The target is a nucleotidyltransferase domain-containing protein, or possibly one domain of it. Its binding site combines a hydrophobic, largely aromatic patch with acidic side chains on neighboring strands and a rim of polar loops.

Target sequence: MGFKIGLAEKRKERLERELNRLVPEIIRLGVEKIILFGSLSSNEIHKASDIDLVVVQKTKKRFLERLDEFYNYLKPNVAVDIFVYTPEEFNGMKDRNSFIKYALNKGRIIYEK

The starting design is a 70-residue helical minibinder: MSKLARELQKLAKELERETDPAKRREIIRRFEAIADQALKKIERDEVTPEERRAFRRAFIVFDHLVDQMQ

The two are predicted to dock like this:
């Protein structure tokens, strides 16, 4: 049985509600930019859809430490992937890294300081 | 979290902390071997949505860590 339009809209509403909760909290952690990508950005919602974010943050923490901090603070209620880059990392990767290029090309900036 | 995804996560943590070039290359080789197993499961449609997300996350994390070594 395929995914029905009503279930997709209900999933979309749940994801949007969670995104609306997460964004102010991410901003409170101190960030330069939030990019939404993936199914919520493309409006191709299905039962297993999640929230996918690239965050740009001025930080001296190691990459995995940033991710742990974000998850421990945010405590997401849906499946969320968050990737946190420094401005230097993000700007250096824009032209060479396929993931960052995908996030920029297919996603949208939902917050910029 | 699946066994393969846990191993990939463990190797990413090890790589981030390791400074010896020979040991870093060993960690990368081990990651690549486990990643190949994960890719075969994906190719065979033998993964749950949760497992697919965990593999994708591990690949993105590892790609970044390797990129920063250059």
């Amino acid at each position: 049985m395929g995914f029905k339009i009503g279930l997709a809209e209900k999933r979309k509403e749940r994801l949007e509600r969670e995104l609306n909760r997460l964004v102010p909290e991410i901003i409170r952690l101190g960030v330069e930019k939030i990019i939404l990508f993936g199914s919520l950005s493309s409006n191709e919602i299905h039962k297993a859809s999640d929230i996918d974010l690239v965050v740009v943050q001025k930080t001296k923490k190691r990459f995995l430490e940033r991710l742990d901090e974000f998850y421990n603070y945010l405590k997401p209620n849906v499946a969320v992937d968050i990737f946190v880059y420094t401005p230097e990392e993000f700007n250096g990767m824009k032209d060479r890294n396929s993931f960052i290029k995908y996030a920029l090309n297919k996603g949208r900036i939902i917050y910029e300081k | 979290m699946s066994k393969l995804a846990r191993e990939l996560q463990k190797l990413a943590k090890e790589l981030e902390r390791e400074t010896d070039p020979a040991k870093r290359r060993e960690i990368i080789r081990r990651f690549e071997a486990i990643a190949d197993q994960a890719l075969k499961k994906i190719e065979r449609d033998e993964v749950t949505p949760e497992e697919r997300r965990a593999f994708r996350r591990a690949f993105i994390v590892f790609d970044h860590l390797v990129d920063q070594m250059q």

Binder helix 3 supplies most of the interface. Its R53, R56 and R57 pair with target aspartates, while its I60, V61, H64 and L65 cover the hydrophobic patch. From helix 1, E16 reaches the backbone of target F63 and L64.

All structures and binding effects here are computational predictions, not measurements. Each candidate is made from, and compared with, the best design so far, called the reference.

## Candidate 1: P49R/H64Y

P49R/H64Y is predicted to strengthen binding and becomes the reference. Like the histidine, binder Y64 lies against target F63, Y85 and E89, but it gives up contact with M93 and gains a hydrogen bond to E89. Binder R49 still touches target A48, despite approaching the like-charged R11. The new hydrogen bond may help, though neither replacement is tested alone.

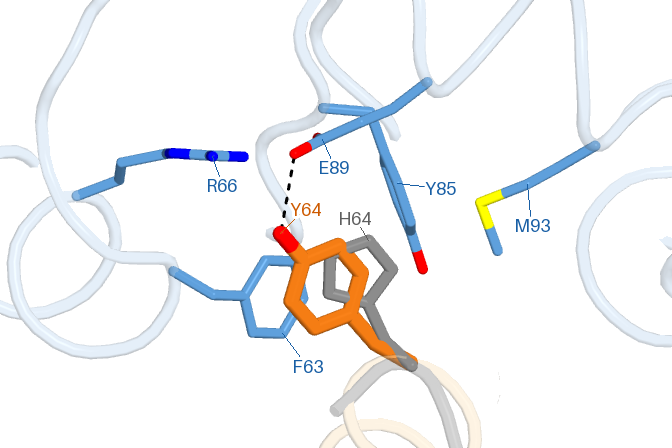
H64Y, with the old side chain gray, the new one orange, and target F63, R66, Y85, E89 and M93 blue. The close-ups each come from a single predicted structure, whose polar contacts are dashed; only those that persist from model to model count as bonds in the text.

## Candidate 2: R53Q/R56H/R57K

R53Q/R56H/R57K is predicted to be harmful and is dropped. All three binder arginines form salt bridges with target D81, and R56 also pairs with target D52. Their replacements offer hydrogen bonds but no salt bridges, probably a poorer match for this acidic surface.

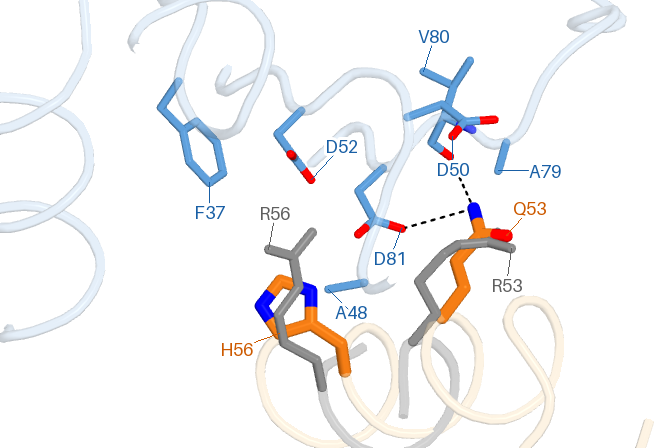
R53Q and R56H near target D50, D52, A79, V80 and D81.

## Candidate 3: E16N/R17K/R49K

With E16N/R17K/R49K, predicted binding weakens sharply. Binder E16 accepts hydrogen bonds from the backbone of target F63 and L64, whereas the shorter asparagine only grazes target R62. Binder K17 finds no stable partner, and K49 gains a salt bridge to target D50. Losing the backbone bonds is the likeliest cost.

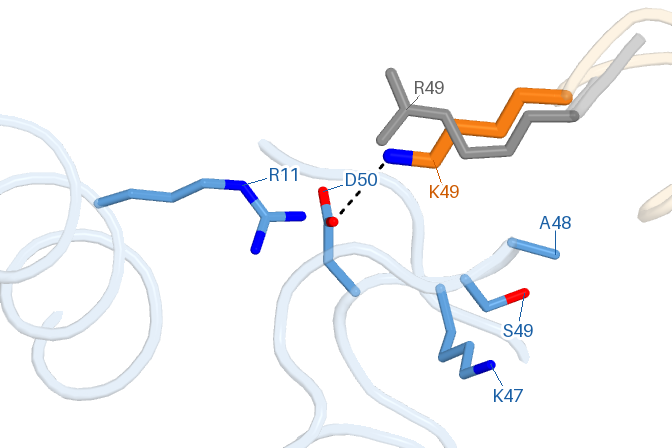
R49K beside target R11, A48 and D50.

## Candidate 4: D63S/Y64L/D67N

D63S/Y64L/D67N is predicted to be very harmful. In the reference, both binder aspartates hydrogen-bond to target N97, D67 pairs with target R96, and Y64 covers the aromatic patch. With two charges and a ring removed, the binder cannot be placed reliably, so its new contacts are unknown.

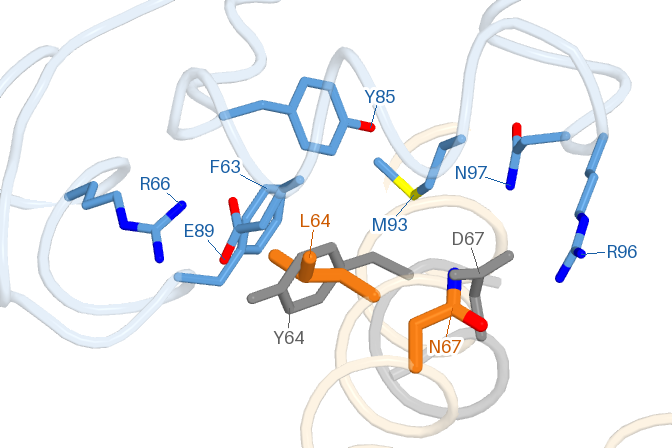
Y64L and D67N with target F63, Y85, E89, R96 and N97.

## Candidate 5: V61I/L65F

V61I/L65F leaves predicted binding about the same, and the reference stands. Binder I61 keeps the valine's contacts with target F63 and L64 and extends to L67. Binder F65 reaches target F63 and L64, where the leucine has no lasting contact. Extra hydrophobic contact does not automatically improve a design.

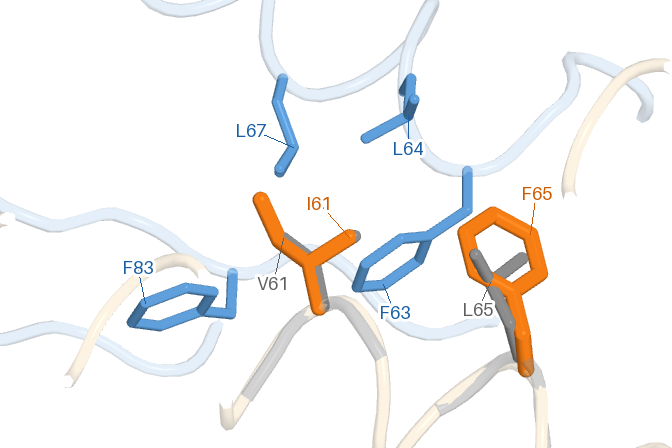
V61I and L65F with target F63, L64, L67 and F83.

## Candidate 6: A12L/E50A/V61I

A12L/E50A/V61I is predicted to be helpful, and all three replacements carry forward. Binder I61 again reaches target L67, and binder R53 now touches target S49. Before and after, binder position 12 only brushes target L64 and position 50 has no stable partner. Since candidate 5 also contains V61I, the contacts do not clearly explain the gain.

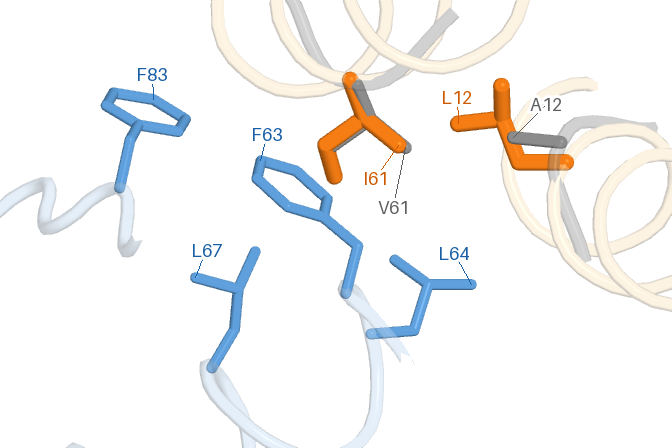
V61I and A12L with target F63, L64, L67 and F83.

## Candidate 7: R56I/D67E

R56I/D67E is predicted to weaken binding. Isoleucine at binder position 56 loses the arginine's salt bridges to target D52 and D81 and its hydrogen bond to S49. The longer binder E67 keeps the pairing with target R96 and adds a hydrogen bond to N97. The lost contacts suggest R56I is responsible, but it is not isolated.

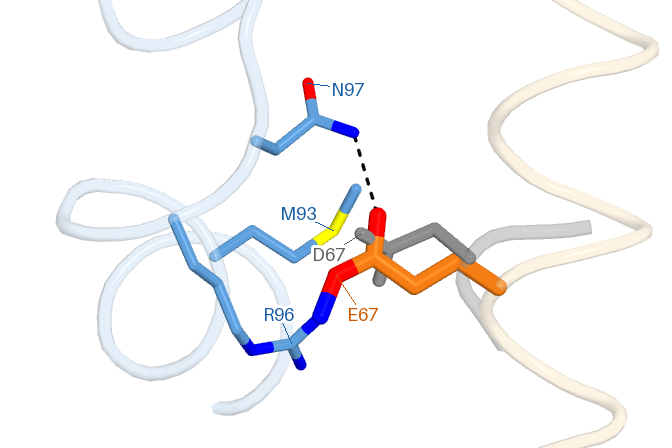
D67E beside target M93, R96 and N97.

## Candidate 8: E16N/R56M

For E16N/R56M, the prediction is much weaker binding. Binder N16 still touches target L64, and its backbone bonds to target R62, but the hydrogen bonds to the target's F63 and L64 backbone disappear. Binder M56 abandons the target aspartates. This is another large loss involving E16N, suggesting that glutamate's reach and charge matter.

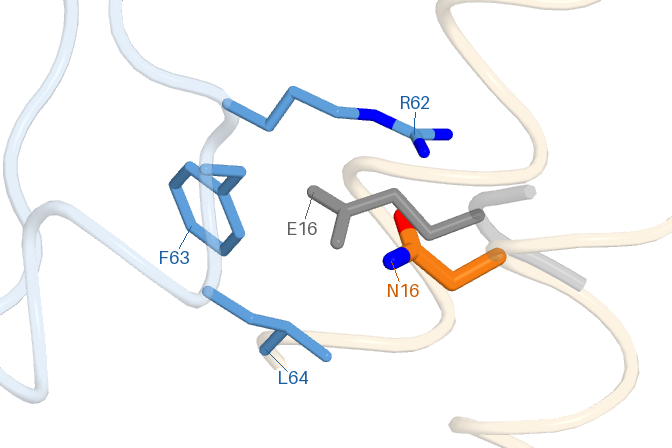
E16N beside target R62, F63 and L64.

## Candidate 9: R56K/Y64F

R56K/Y64F is predicted to be harmless but is not adopted. Binder K56 preserves the salt bridges to target D52 and D81. Binder F64 retains the tyrosine's packing without its hydrogen bond to target E89, so the ring appears more important than the hydroxyl.

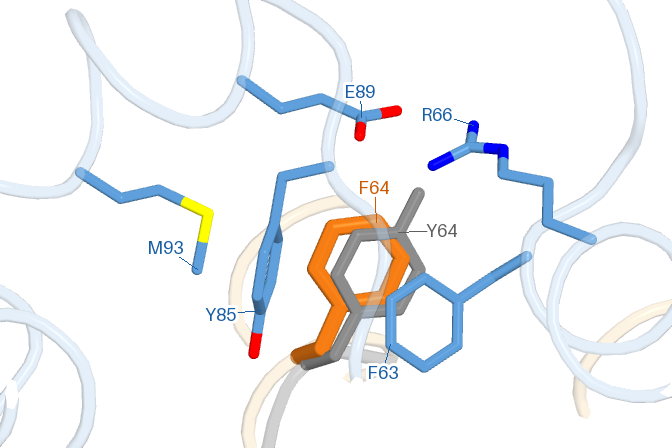
Y64F among target F63, Y85, E89 and M93.

## Candidate 10: Q9A/Q37E

Q9A/Q37E makes little difference to predicted binding, and the reference stays. These positions, on binder helices 1 and 2, have no sustained target contact before or after replacement, which fits a neutral result.

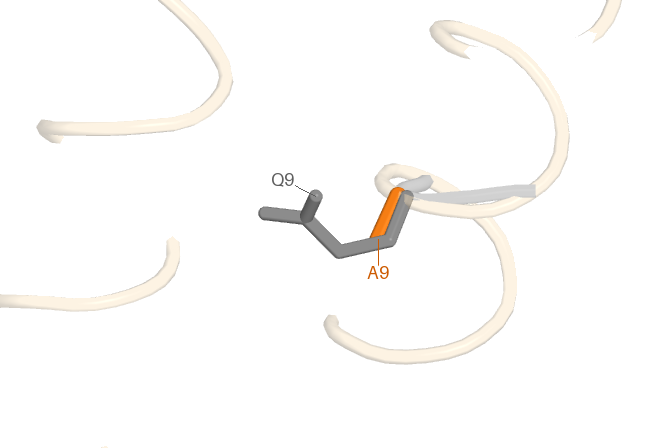
Q9A, with no target residue close enough to draw.

## Candidate 11: R49I/R53T/Y64V

R49I/R53T/Y64V is predicted to weaken binding greatly. Binder R49 and R53 pair with target D50 and D81, respectively, and both hydrogen-bond to the target backbone. Isoleucine and threonine make none of these bonds. The small binder V64 keeps target F63 and Y85 but loses E89 and M93. Both polar and packing losses may contribute.

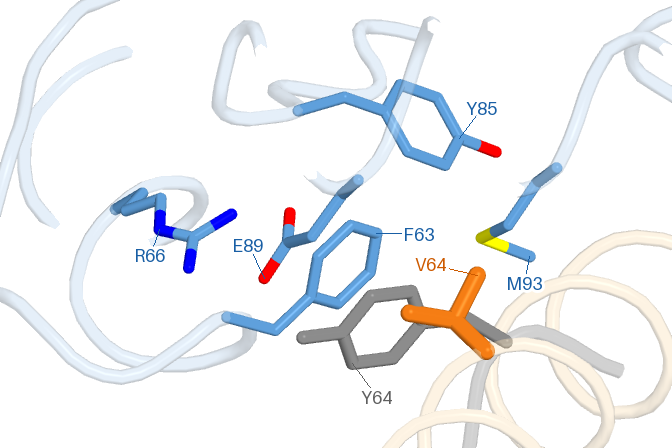
Y64V among target F63, Y85, E89 and M93.

## Candidate 12: K40R/D63E/V66L

K40R/D63E/V66L is predicted to be neutral and is left behind. Where binder D63 hydrogen-bonds to target N97, the longer glutamate rests against that residue and bonds to target S98. This loop seems to accommodate either acid. Binder positions 40 and 66 remain without stable partners.

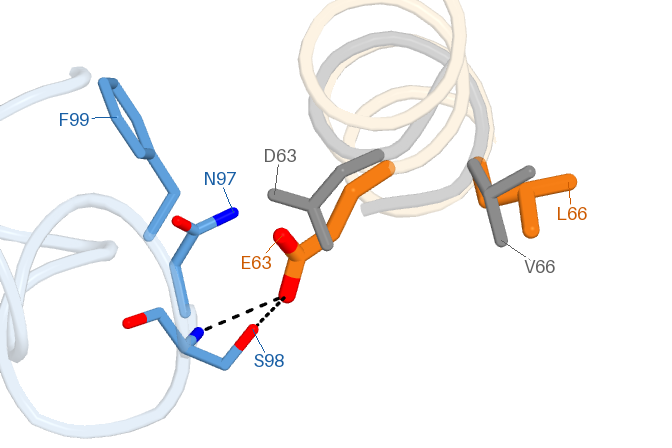
D63E and V66L with target N97, S98 and F99.

## Candidate 13: K13H/R56Q/Q68F

K13H/R56Q/Q68F does substantial harm to predicted binding. Binder H13 settles against target L64, and binder F68 against target E89 and M93, where their predecessors make only glancing contact. Meanwhile, binder Q56 loses the arginine's salt bridges, and binder Y64 and D67 lose target M93. The new phenylalanine may displace useful neighbors, though its effect cannot be separated from the others.

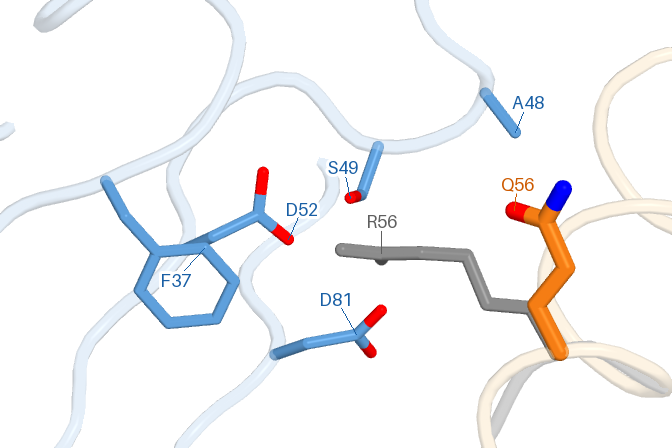
R56Q near target A48, S49, D52 and D81.

## Candidate 14: R17A/R56E/I60V

R17A/R56E/I60V is predicted to be harmless, leaving the reference in place. Binder A17 removes a positive charge near target R62, and binder V60 keeps the contacts with target F83 and F99. Binder E56 reverses the charge and loses the salt bridges to target D52 and D81. Reduced repulsion at position 17 might compensate. Either way, those bridges appear dispensable here, so earlier losses cannot simply be blamed on their absence.

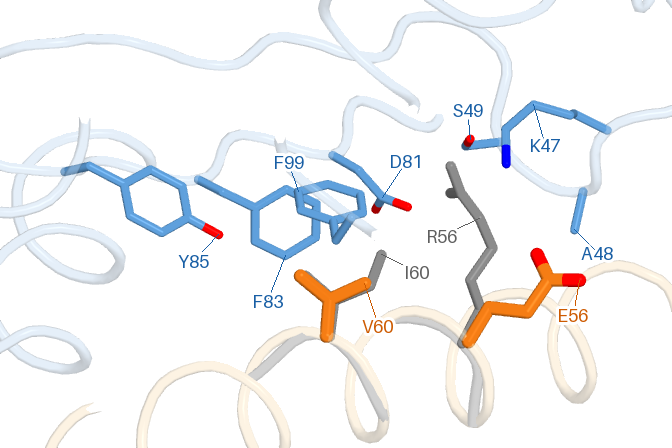
R56E and I60V with target K47, A48, D81, F83 and F99.

## Candidate 15: Y64F/L65F

Y64F/L65F is predicted to strengthen binding and becomes the reference. Binder F64 keeps its packing while losing the hydrogen bond to target E89. Binder F65 adds contact with target F63 and L64, and binder I61 shifts from target L67 to F83. Adjacent rings plausibly cover the hydrophobic patch better. Each replacement has appeared in a neutral candidate, so the benefit seems to depend on context.

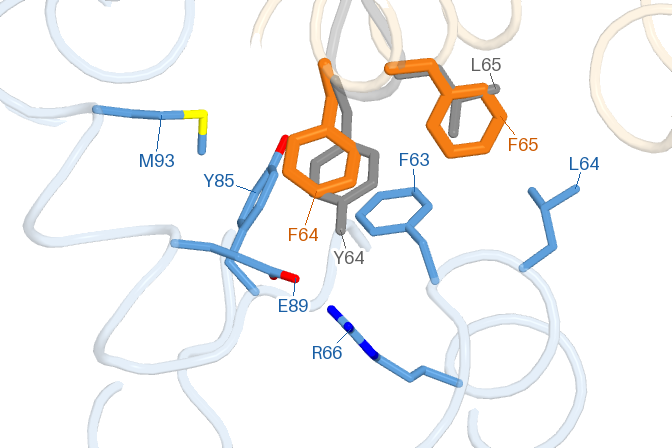
Y64F and L65F with target F63, L64, Y85, E89 and M93.

## Candidate 16: I60W/F65T

I60W/F65T is predicted to be very harmful and is discarded. Binder W60 keeps target F83 and F99 and adds F37, V54 and Y85. However, the small, polar binder T65 loses target F63 and L64, and binder E16 loses its hydrogen bonds to their backbone. The bulky tryptophan may shift the binder, or removing the phenylalanine may loosen that side.

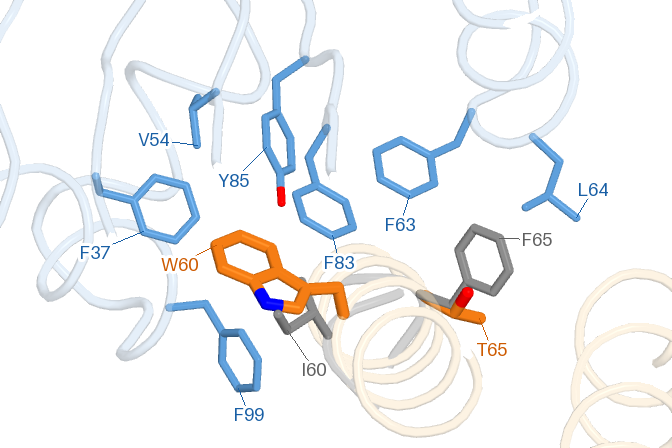
I60W and F65T with target F37, V54, F63, L64, F83, Y85 and F99.

## The resulting design

The best design overall is candidate 15: MSKLARELQKLLKELERETDPAKRREIIRRFEAIADQALKKIERDEVTRAERRAFRRAFIIFDFFVDQMQ

It carries A12L/P49R/E50A/V61I/H64F/L65F and is predicted to bind far better than the start, with a confidently modelled interface.

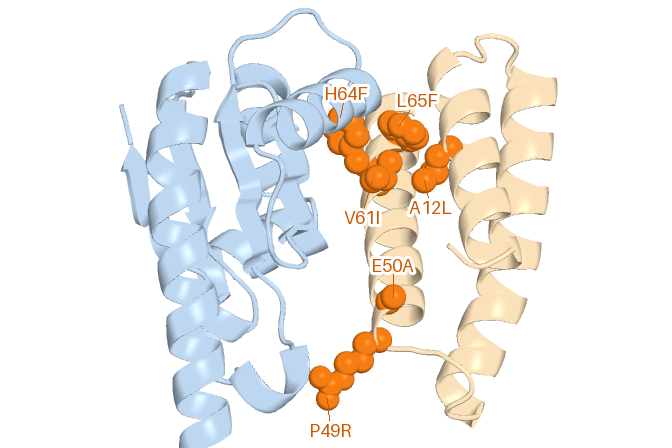
The final complex, with the target pale blue, the binder pale orange and side chains that differ from the start as orange spheres.

The predictions favor a hydrophobic center on binder helix 3. Isoleucine or valine at 60 meets target F83 and F99, while isoleucine at 61 and phenylalanine at 65 cover target F63 and L64. Binder position 64 suits phenylalanine or tyrosine, spanning target F63, Y85, E89 and M93.

Around that center, they favor binder E16 against the target backbone, R53 beside target D81, and acids at binder positions 63 and 67 facing the target's R96 and N97. Arginine or lysine at binder position 56 pairs with the target aspartates, although one combination tolerates glutamate.

The changes to avoid, all judged in combination with others, are shortening binder E16 to asparagine, removing several helix 3 arginines together, placing an uncharged residue at 56, trading the ring at 64 for an aliphatic side chain, and pairing tryptophan at 60 with threonine at 65.